The starting design is an antibody Fv that sits against a C-terminal helix, the tail beyond it and neighbouring strands of its target, an NADH dehydrogenase from Bacteroidota.

Target sequence: MAEKIEITICLGSSCFSRGNGKALKAINAFLEENKLKDKVFFHGELCTGNCAKGPILKVEDKLYEEVDPDSVVEILNGVFGLV

Starting design: VH: QVQLQESGPGLVKPSETLSLTCTVSGGSIFKVGQQPGWIRQPPGKGLEWIGSIGLIGLANYNPSLKSRVTISVDTSKNQFSLKMNSMTAADTAVYYCARADLEYDKKRKYVRYPSFAYWGQGTLVTVSS VL: QSALTQPPSVSGAPGQRVAISCTGSSALIGPGRYVHWYQQLPRTAPKLLIYGGDDRPSGVPDRFSGSQSGTSASLVITGLQPEDEADYFCQSIDRSARMFVFGTGTKVTVL

The predicted pose of the binder on its target:
């Protein structure tokens, strides 16, 4: 159980805007509140090729396209079984 | 076609531990957005969620049952399990394994919380001396 | 304890329309909090019938529909058929208690 889950948020200029900063803060707060920091490798990256589909949240191999700051937290609640 | 099948004893004595296993075929039980779990139904009564397990094995339990319930996953056998301690007559019920799946509606830009799209056929567990 | 309340039973003749209500607090039903519906035929497991308030999974007839307003959701069956005789449950979540919550259930009787 030492394997970290990779979570990525697109930060590229074409995906970006001030909404990504709010999503990044919301994801960090979610991980802190649920004590997941040690189990998750969360990072931003510059999107190359996928940014045309809006802001993108990636959890392992699963992409969630056209997300917004509020929806990313709800996705993570569902992903981790935190109802 | 994902299919779920419960297995385990149909009769449990009071104070003993119930142990059930759900075997998943036709697909994986442990992808991102999937929550395998357990739901029970006393005869002639409604449905009660027992608990579910999410990514990295995080379990979430009905608060009324949490002190005596453990759900675990064995990905190598494509199975997940329920253990419920200290059984009483009130625990007599049909026990279902089920899987809730997260749905993100990108057209409407919001998340539909997980729905239980997959159910086992159920197994009756009777608690009797 | 949060609850989703349904009428214990409703009935209708073949071809008629029946409606099943599901009511709860604003924590259980409201904007962004849309219920799921399950059909349970006699002696069988529940089956997902409607999700997200109004969407039908593949294979569910369009005579089943869902809607939601305020803190109330409704499942409507038009063109009632004998095979629709079953128990119906709504379901939501209680995020503060971190639990899935099922409604009290409604038996539909076809006369």
């Amino acid at each position: 159980m030492a394997e970290k889950i990779e979570i990525t948020i697109c930060l590229g200029s074409s995906c970006f805007s001030r909404g990504n900063g709010k999503a990044l803060k919301a994801i960090n707060a979610f991980l802190e509140e649920n004590k997941l920091k040690d189990k998750v490798f969360f990072h931003g990256e510059l999107c190359t090729g996928n940014c045309a589909k809006g802001p993108i949240l990636k959890v392992e191999d699963k992409l969630y396209e056209e997300v917004d700051p509020d929806s990313v937290v709800e996705i993570l609640n569902g992903v981790f079984g935190l109802v | 076609q994902v299919q779920l099948q419960e297995s385990g004893p149909g009769l449990v004595k009071p104070s003993e531990t119930l142990s059930l296993t759900c075997t998943v075929s036709g697909g994986s039980i442990f992808k991102v957005g999937q929550q395998p779990g357990w739901i029970r139904q006393p005869p002639g009564k409604g449905l009660e969620w027992i608990g579910s397990i999410g990514l990295i094995g995080l379990a979430n339990y009905n608060p009324s049952l949490k002190s005596r319930v453990t759900i675990s996953v064995d990905t190598s056998k494509n199975q997940f399990s329920l253990k419920m301690n200290s059984m009483t007559a009130a625990d007599t019920a049909v026990y279902y394994c089920a899987r809730a799946d997260l749905e993100y509606d990108k057209k409407r830009k919001y998340v539909r919380y997980p729905s239980f799209a997959y159910w086992g056929q159920g197994t009756l567990v009777t608690v009797s001396s | 304890q949060s609850a989703l309340t349904q009428p214990p039973s409703v009935s209708g003749a073949p071809g008629q329309r029946v409606a099943i209500s599901c009511t709860g607090s604003s924590a259980l039903i409201g904007p962004g909090r849309y219920v799921h519906w399950y059909q349970q035929l006699p002696r069988t497991a529940p089956k997902l019938l409607i999700y997200g308030g109004d969407d039908r999974p593949s294979g569910v007839p369009d005579r089943f529909s869902g809607s939601q307003s305020g803190t109330s959701a409704s499942l409507v069956i038009t063109g009632l058929q004998p095979e629709d005789e079953a128990d119906y449950f709504c379901q939501s979540i209680d995020r503060s208690a971190r639990m899935f919550v099922f409604g009290t259930g409604t038996k539909v009787t076809v006369l």

Numbering runs sequentially along each chain. Heavy-chain Val32, Leu55, Ile56 and Leu58 cover a hydrophobic target patch around Ile5, Val59, Val79 and Phe80. Heavy-chain Leu102, Tyr104 and Val111 gather around target Ile75, while nearby lysines pair with target Glu65 and Glu66. Light-chain Arg95 forms a salt bridge with target Glu74, and light-chain Ile93 and Phe100 rest against the target's terminal Val83.

All structures here are computed rather than measured, so every effect on binding is a prediction.

## Step 1: Proline in CDR-H1

What does heavy-chain V32P do to the starting design?

Result: Predicted binding is about the same. Proline keeps valine's contacts with target Val59 and Val79 but gives up Glu60 and Lys62, and new hydrogen bonds form elsewhere. Its compact, nonpolar ring seems an adequate substitute. The starting design remains the current lead.

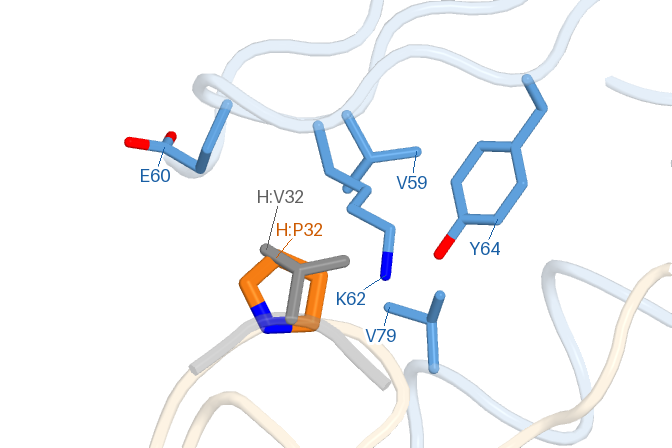
Heavy-chain V32P, with the old side chain gray, the new one orange, and target Val59, Glu60, Lys62, Tyr64 and Val79 blue. In every panel, a dashed line is a polar contact in that particular model; the text follows the consensus of the predictions, so the two can differ.

## Step 2: Swaps across three loops

How does heavy-chain G54V + L102R + light-chain F100Y fare?

Result: The design is predicted to bind far worse. Previously, heavy-chain Gly54 lay beside target Val79 to Gly81, heavy-chain Leu102 met target Tyr64 and Ile75, and light-chain Phe100 met target Val83. The variant cannot be placed reliably on the target, so contacts cannot explain the loss.

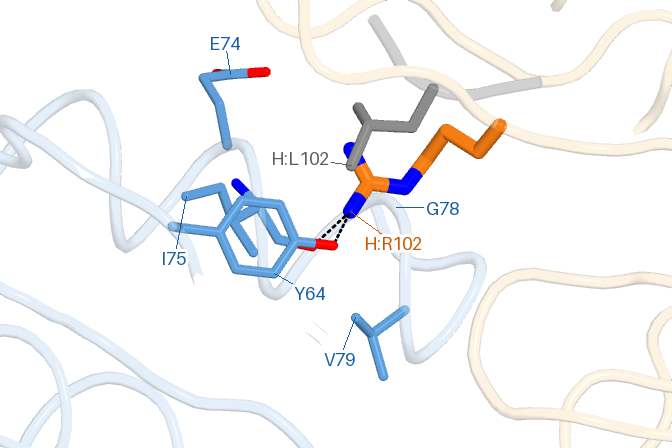
Heavy-chain L102R with target Tyr64, Glu74, Ile75 and Gly78.

## Step 3: An acid at position 32

What follows from heavy-chain V32D?

Result: This swap is expected to reduce affinity. Valine's packing against target Val59, Glu60, Lys62 and Val79 disappears, and aspartate only grazes Lys62 and Tyr64. A negative charge probably suits neither the target's valines nor its Glu60.

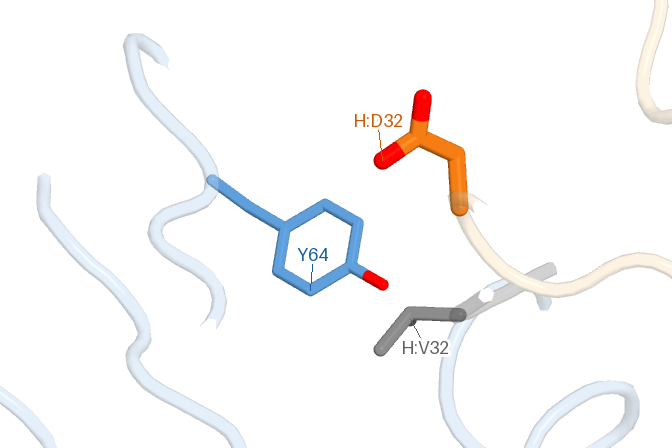
Heavy-chain V32D near target Tyr64, with the old binder laid onto the new pose.

## Step 4: Serine in CDR-H2

How does heavy-chain N60S affect the interface?

Result: The modelled interface improves. Asparagine only skimmed the target's tail, whereas serine hydrogen-bonds to the backbone of target Gly81 and rests against Val83. The shorter polar side chain may fit more easily beside that backbone. This design becomes the current lead, and N60S is carried forward.

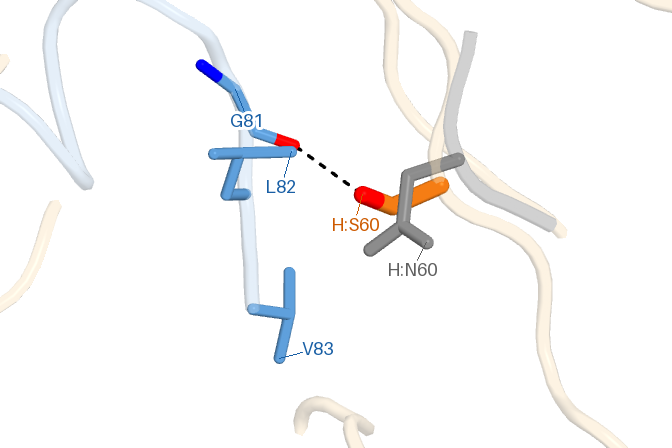
Heavy-chain N60S with target Gly81, Leu82 and Val83.

## Step 5: An aromatic ring at position 102

What happens with heavy-chain L102F?

Result: Predicted binding is weaker. Phenylalanine meets target Tyr64, Ile75 and Gly78 just as leucine did. However, heavy-chain Gln35 loses its hydrogen bond to target Gly78, and heavy-chain Leu55 and Ser60 switch backbone partners. The larger ring may nudge the binder out of register.

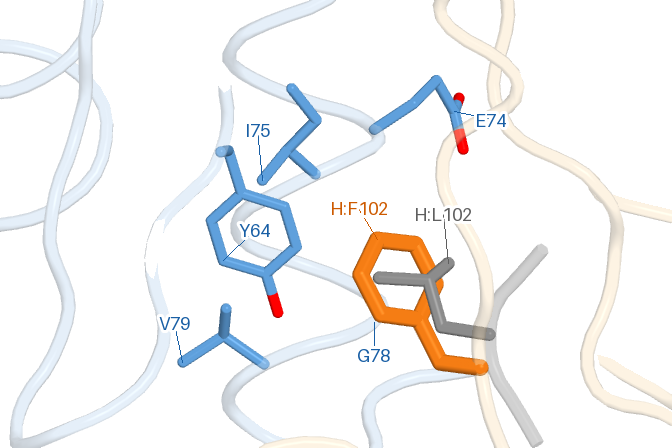
Heavy-chain L102F with target Tyr64, Ile75 and Gly78.

## Step 6: Lysine in CDR-H3

Does heavy-chain Y104K alter predicted binding?

Result: Expected affinity hardly changes. Tyrosine lay against target Tyr64, Val67 and Ile75 and hydrogen-bonded to the backbone of Glu65 and Glu66, while lysine merely brushes Glu65. Neighbours may compensate, since heavy-chain Arg108 now pairs with target Glu66 and heavy-chain Tyr110 reaches target Tyr64. The swap is not kept.

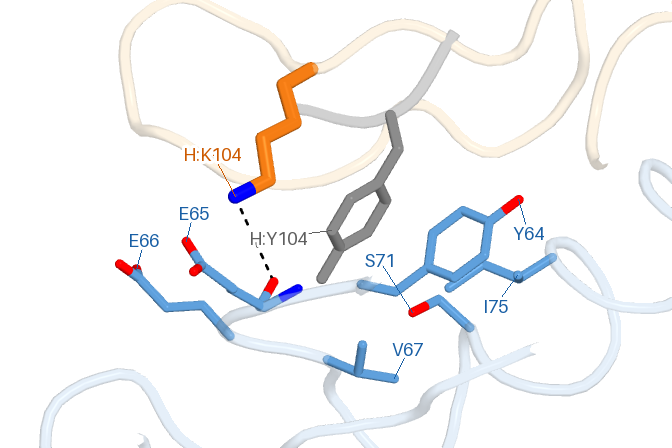
Heavy-chain Y104K with target Tyr64, Glu65, Glu66, Val67 and Ile75.

## Step 7: Isoleucine, arginine and leucine

What is the effect of heavy-chain G54I + Y113R + light-chain F100L?

Result: The modelled interface deteriorates sharply. Heavy-chain Ile54 presses on target Phe80 and Gly81, but adjacent heavy-chain Leu55 loses its packing and backbone hydrogen bond with target Val79. Light-chain Leu100 lets go of target Val83, and heavy-chain position 113 has no stable contact before or after. Crowding at position 54 is plausible, though this step does not isolate it.

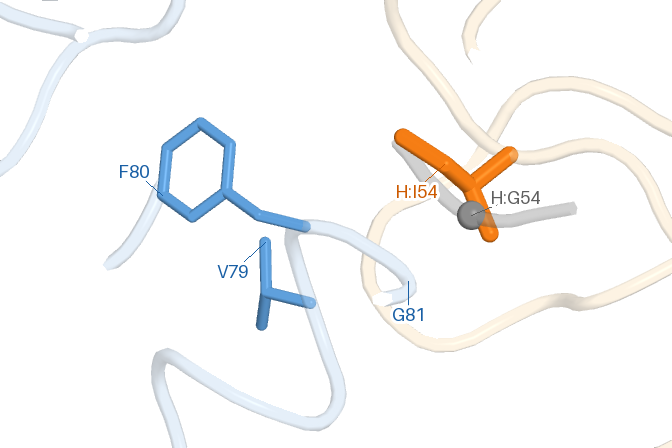
Heavy-chain G54I with target Val79, Phe80 and Gly81.

## Step 8: A positive charge at position 102

How does heavy-chain L102R behave alone?

Result: It is predicted to bind worse. Arginine gains a salt bridge and a hydrogen bond with target Glu74 but abandons leucine's contacts with Tyr64 and Ile75. The charge pair apparently does not repay the lost hydrophobic packing.

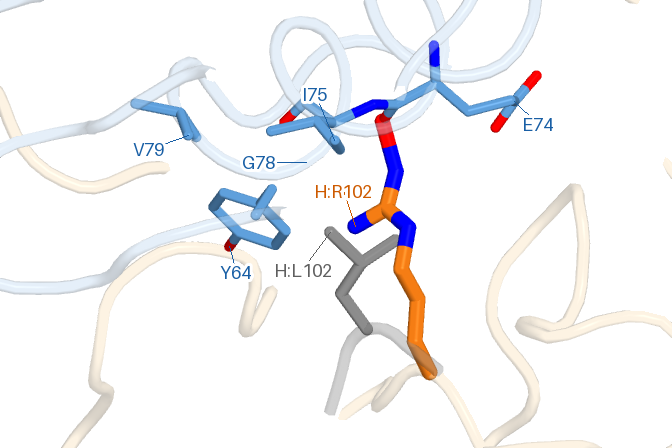
Heavy-chain L102R with target Tyr64, Glu74, Ile75 and Gly78.

## Step 9: Changes in CDR-H2 and CDR-H3

Where does heavy-chain I56L + S60N + Y104E leave the design?

Result: The combination is expected to reduce affinity. Heavy-chain Leu56 preserves the contacts with target Ile5, Lys39 and Phe80. Restoring heavy-chain Asn60 moves a hydrogen bond from target Gly81 to Val83, and heavy-chain Glu104 retains none of tyrosine's contacts. Undoing the serine and placing an acid near target Glu65 and Glu66 could both contribute.

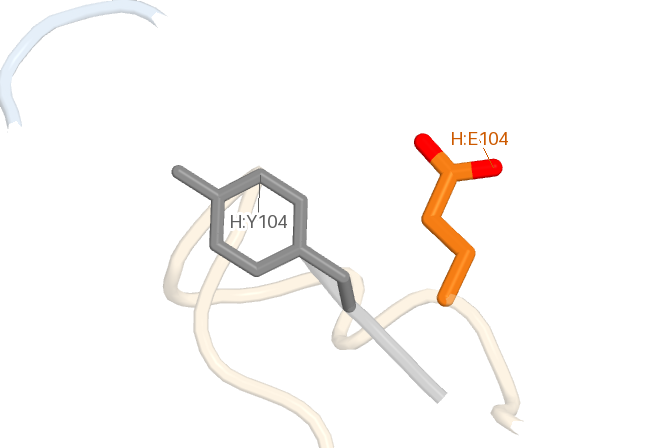
Heavy-chain Y104E, with the old binder laid onto the new pose and no target residue close enough to draw.

## Step 10: Redistributing bulk

What comes of heavy-chain G33F + L58A + light-chain F100I?

Result: Predicted binding is much weaker. Where glycine made little contact, heavy-chain Phe33 covers target Val59, Lys62 and Val79, apparently displacing heavy-chain Val32. Heavy-chain Ala58 scarcely reaches target Phe80, which leucine lay against, while light-chain Ile100 still meets target Val83. Either heavy-chain change could be costly, but the swaps are not separated.

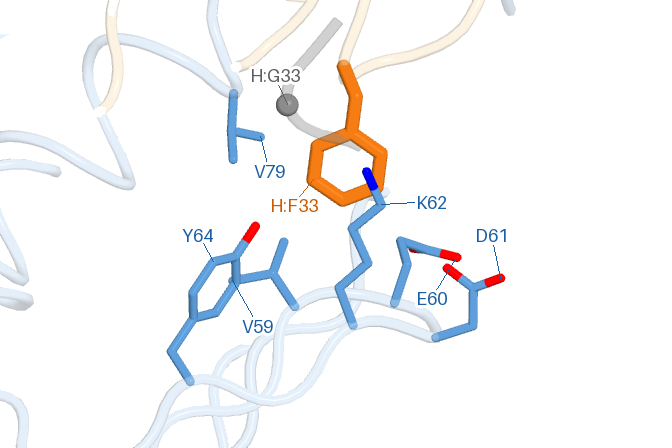
Heavy-chain G33F with target Val59, Glu60, Lys62 and Val79.

## Step 11: A swap in each heavy-chain CDR

How does heavy-chain G33L + L55M + Y104H compare with the current lead?

Result: The modelled interface deteriorates. Heavy-chain Leu33 gains contact with target Tyr64 and Ile75, but heavy-chain His104 keeps only Tyr64 of tyrosine's partners. Heavy-chain Met55 retains target Ile5 and the backbone bond to Val79 while losing packing on Val79 and Phe80. The losses may outweigh the new contacts.

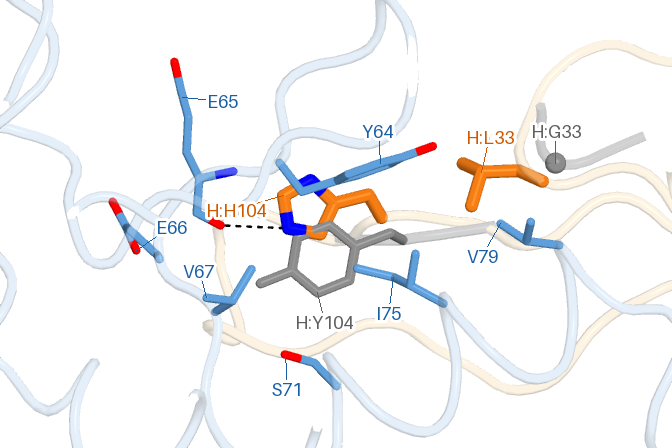
Heavy-chain Y104H + G33L with target Tyr64, Glu65, Glu66, Ile75 and Val79.

## Step 12: Histidine at position 102

What does heavy-chain L102H do?

Result: The variant is predicted to bind worse. Histidine stays against target Ile75 and Gly78 and replaces packing on Tyr64 with a hydrogen bond. Elsewhere, heavy-chain Val32 loses target Val79, and heavy-chain Leu55 and Leu58 lose target Phe80. As with phenylalanine and arginine, the likely problem is a poorer fit than leucine's branched, nonpolar shape.

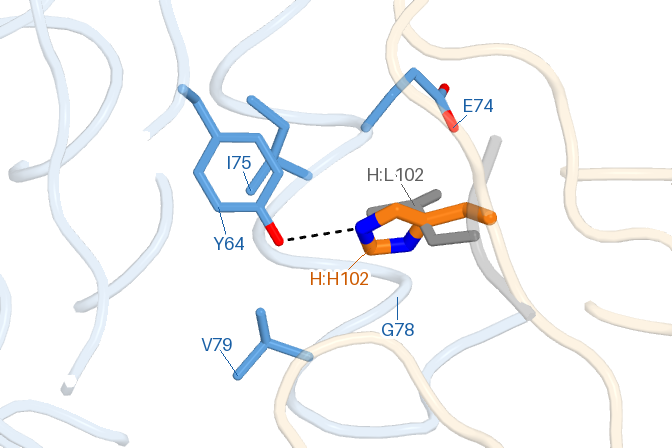
Heavy-chain L102H with target Tyr64, Ile75 and Gly78.

## Step 13: Aromatic swaps in both chains

What is predicted for heavy-chain V32F + L55F + light-chain F100Y?

Result: These swaps are expected to reduce affinity. Heavy-chain Phe32 trades target Val59 and Lys62 for Ile5. Heavy-chain Phe55 keeps only target Ile5, losing Phe80 and both its packing and backbone bond with Val79. Light-chain Tyr100 stays on target Val83. Two added rings may be too bulky for the hydrophobic patch.

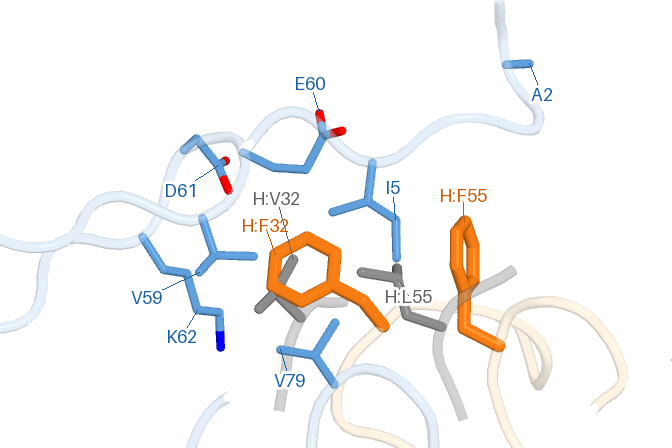
Heavy-chain V32F + L55F with target Ile5, Val59, Glu60, Lys62 and Val79.

## Step 14: Leucine, valine and glycine

How does the design respond to heavy-chain V32L + L55V + Y113G?

Result: Predicted binding stays roughly level. Heavy-chain Leu32 shifts from target Val59 and Lys62 to Ile5, while heavy-chain Val55 largely withdraws. Heavy-chain Gly33 takes over backbone bonding to target Val79, which may offset that loss. Heavy-chain position 113 again has no lasting contact. The current lead is unchanged.

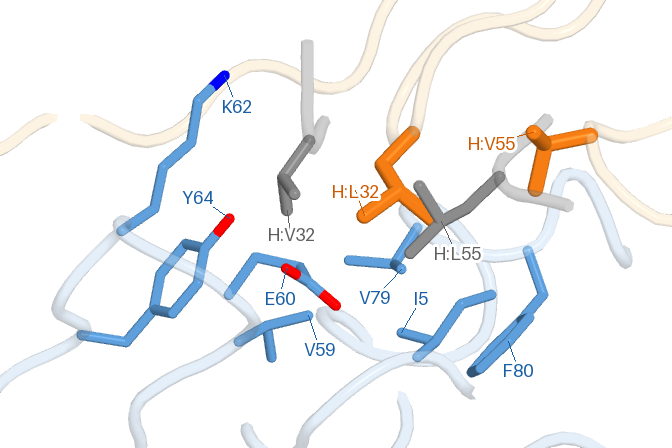
Heavy-chain V32L + L55V with target Ile5, Val59, Val79 and Phe80.

## Step 15: Isoleucine, asparagine and glycine

What happens with heavy-chain L58I + L102N + light-chain F100G?

Result: The design is predicted to bind much worse. Heavy-chain Asn102 keeps target Gly78 but loses Tyr64 and Ile75. Heavy-chain Ile58 only grazes target Phe80, and light-chain Gly100 hardly reaches target Val83. Thinner hydrophobic packing at all three sites probably adds up.

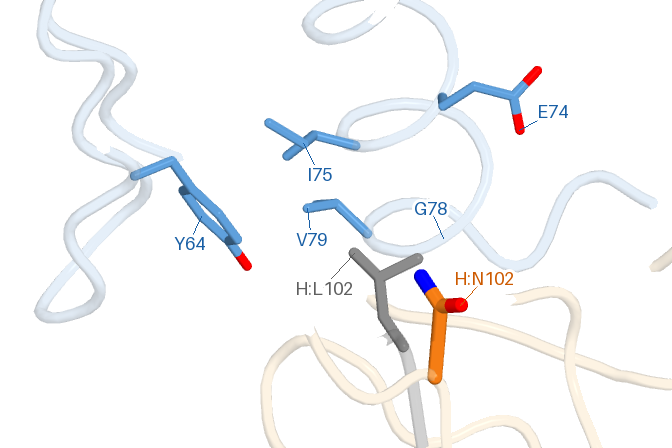
Heavy-chain L102N with target Tyr64, Ile75 and Gly78.

## Step 16: Arginine in CDR-H2

What is the effect of heavy-chain G54R?

Result: This single swap is expected to reduce affinity greatly. Arginine lies against target Gly81, but heavy-chain Leu55 and Ser60 lose their hydrogen bonds to target Val79 and Gly81. Glycine probably lets the loop approach the target backbone closely, which also fits the large losses in the combinations containing valine or isoleucine here.

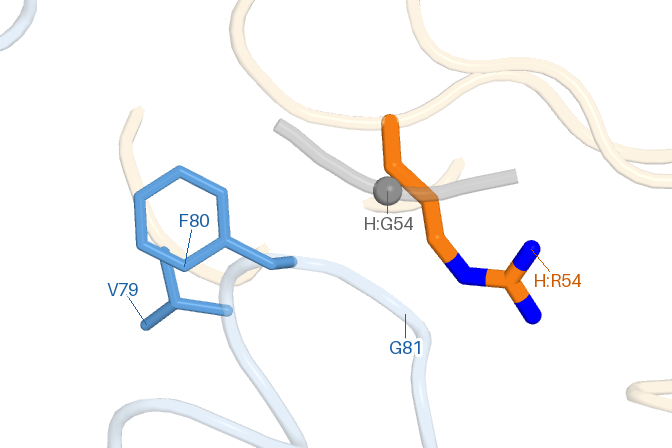
Heavy-chain G54R with target Val79, Phe80 and Gly81.

## Step 17: Changes in CDR-H1 and CDR-H3

How does heavy-chain V32P + Y104L + V111Y fare?

Result: Predicted binding is stronger. Heavy-chain Tyr111 keeps valine's contacts with target Ser71 and Ile75, drops Glu74, and adds packing on Tyr64 and a hydrogen bond to the Glu65 backbone. It thus seems to inherit part of the role of heavy-chain Tyr104, whose leucine replacement makes little contact. Heavy-chain Pro32 keeps target Val59, Glu60 and Lys62, loses Val79, and hydrogen-bonds through its backbone to Tyr64. No single swap can be credited, and all three are kept.

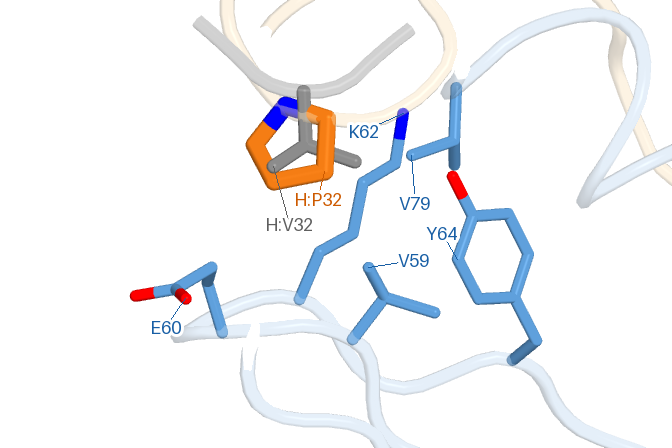
Heavy-chain V32P with target Val59, Glu60, Lys62, Tyr64 and Val79.

## The best design

The best design carries heavy-chain V32P + N60S + Y104L + V111Y. It is predicted to bind far better than the start, although its modelled interface is only moderately confident.

Final sequence: VH: QVQLQESGPGLVKPSETLSLTCTVSGGSIFKPGQQPGWIRQPPGKGLEWIGSIGLIGLASYNPSLKSRVTISVDTSKNQFSLKMNSMTAADTAVYYCARADLELDKKRKYYRYPSFAYWGQGTLVTVSS VL: QSALTQPPSVSGAPGQRVAISCTGSSALIGPGRYVHWYQQLPRTAPKLLIYGGDDRPSGVPDRFSGSQSGTSASLVITGLQPEDEADYFCQSIDRSARMFVFGTGTKVTVL

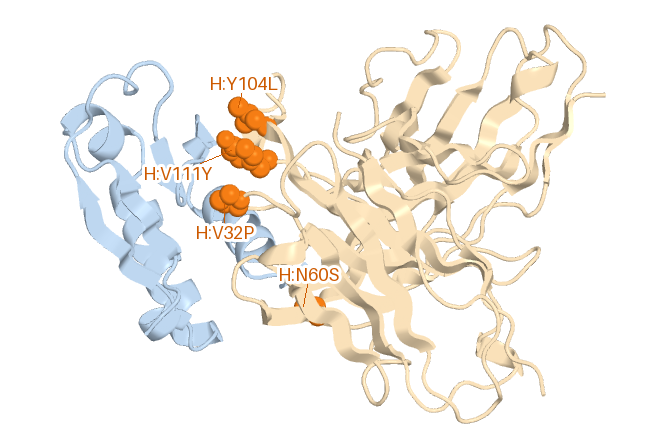
The whole final complex, with the target pale blue, the binder pale orange and side chains that differ from the start as orange spheres.

## What this target wants

Along target Val79 to Gly81, the predictions favor close approach and hydrogen bonds to the backbone. Heavy-chain Gly54 appears to leave the room, while heavy-chain Leu55 and the small, polar Ser60 supply the bonds. The adjoining hydrophobic patch suits modest nonpolar side chains at heavy-chain positions 32, 55 and 56.

Around target Tyr64 and Ile75, the predictions favor leucine at heavy-chain position 102 with a tyrosine nearby, at 111 in the best design. Heavy-chain Tyr104 is replaceable despite its extensive contacts. The best design also retains light-chain Phe100 on target Val83, and salt bridges from heavy-chain Lys109 and light-chain Arg95 to target Glu66 and Glu74, though none is tested alone.

On the heavy chain, the predictions argue against bulk at position 54, an acid at 32, and aromatic or polar replacements at 102. Large residues at 33 are also suspect, but appear only in combinations. A new salt bridge or hydrogen bond is no assurance of stronger predicted binding when hydrophobic packing is lost in exchange.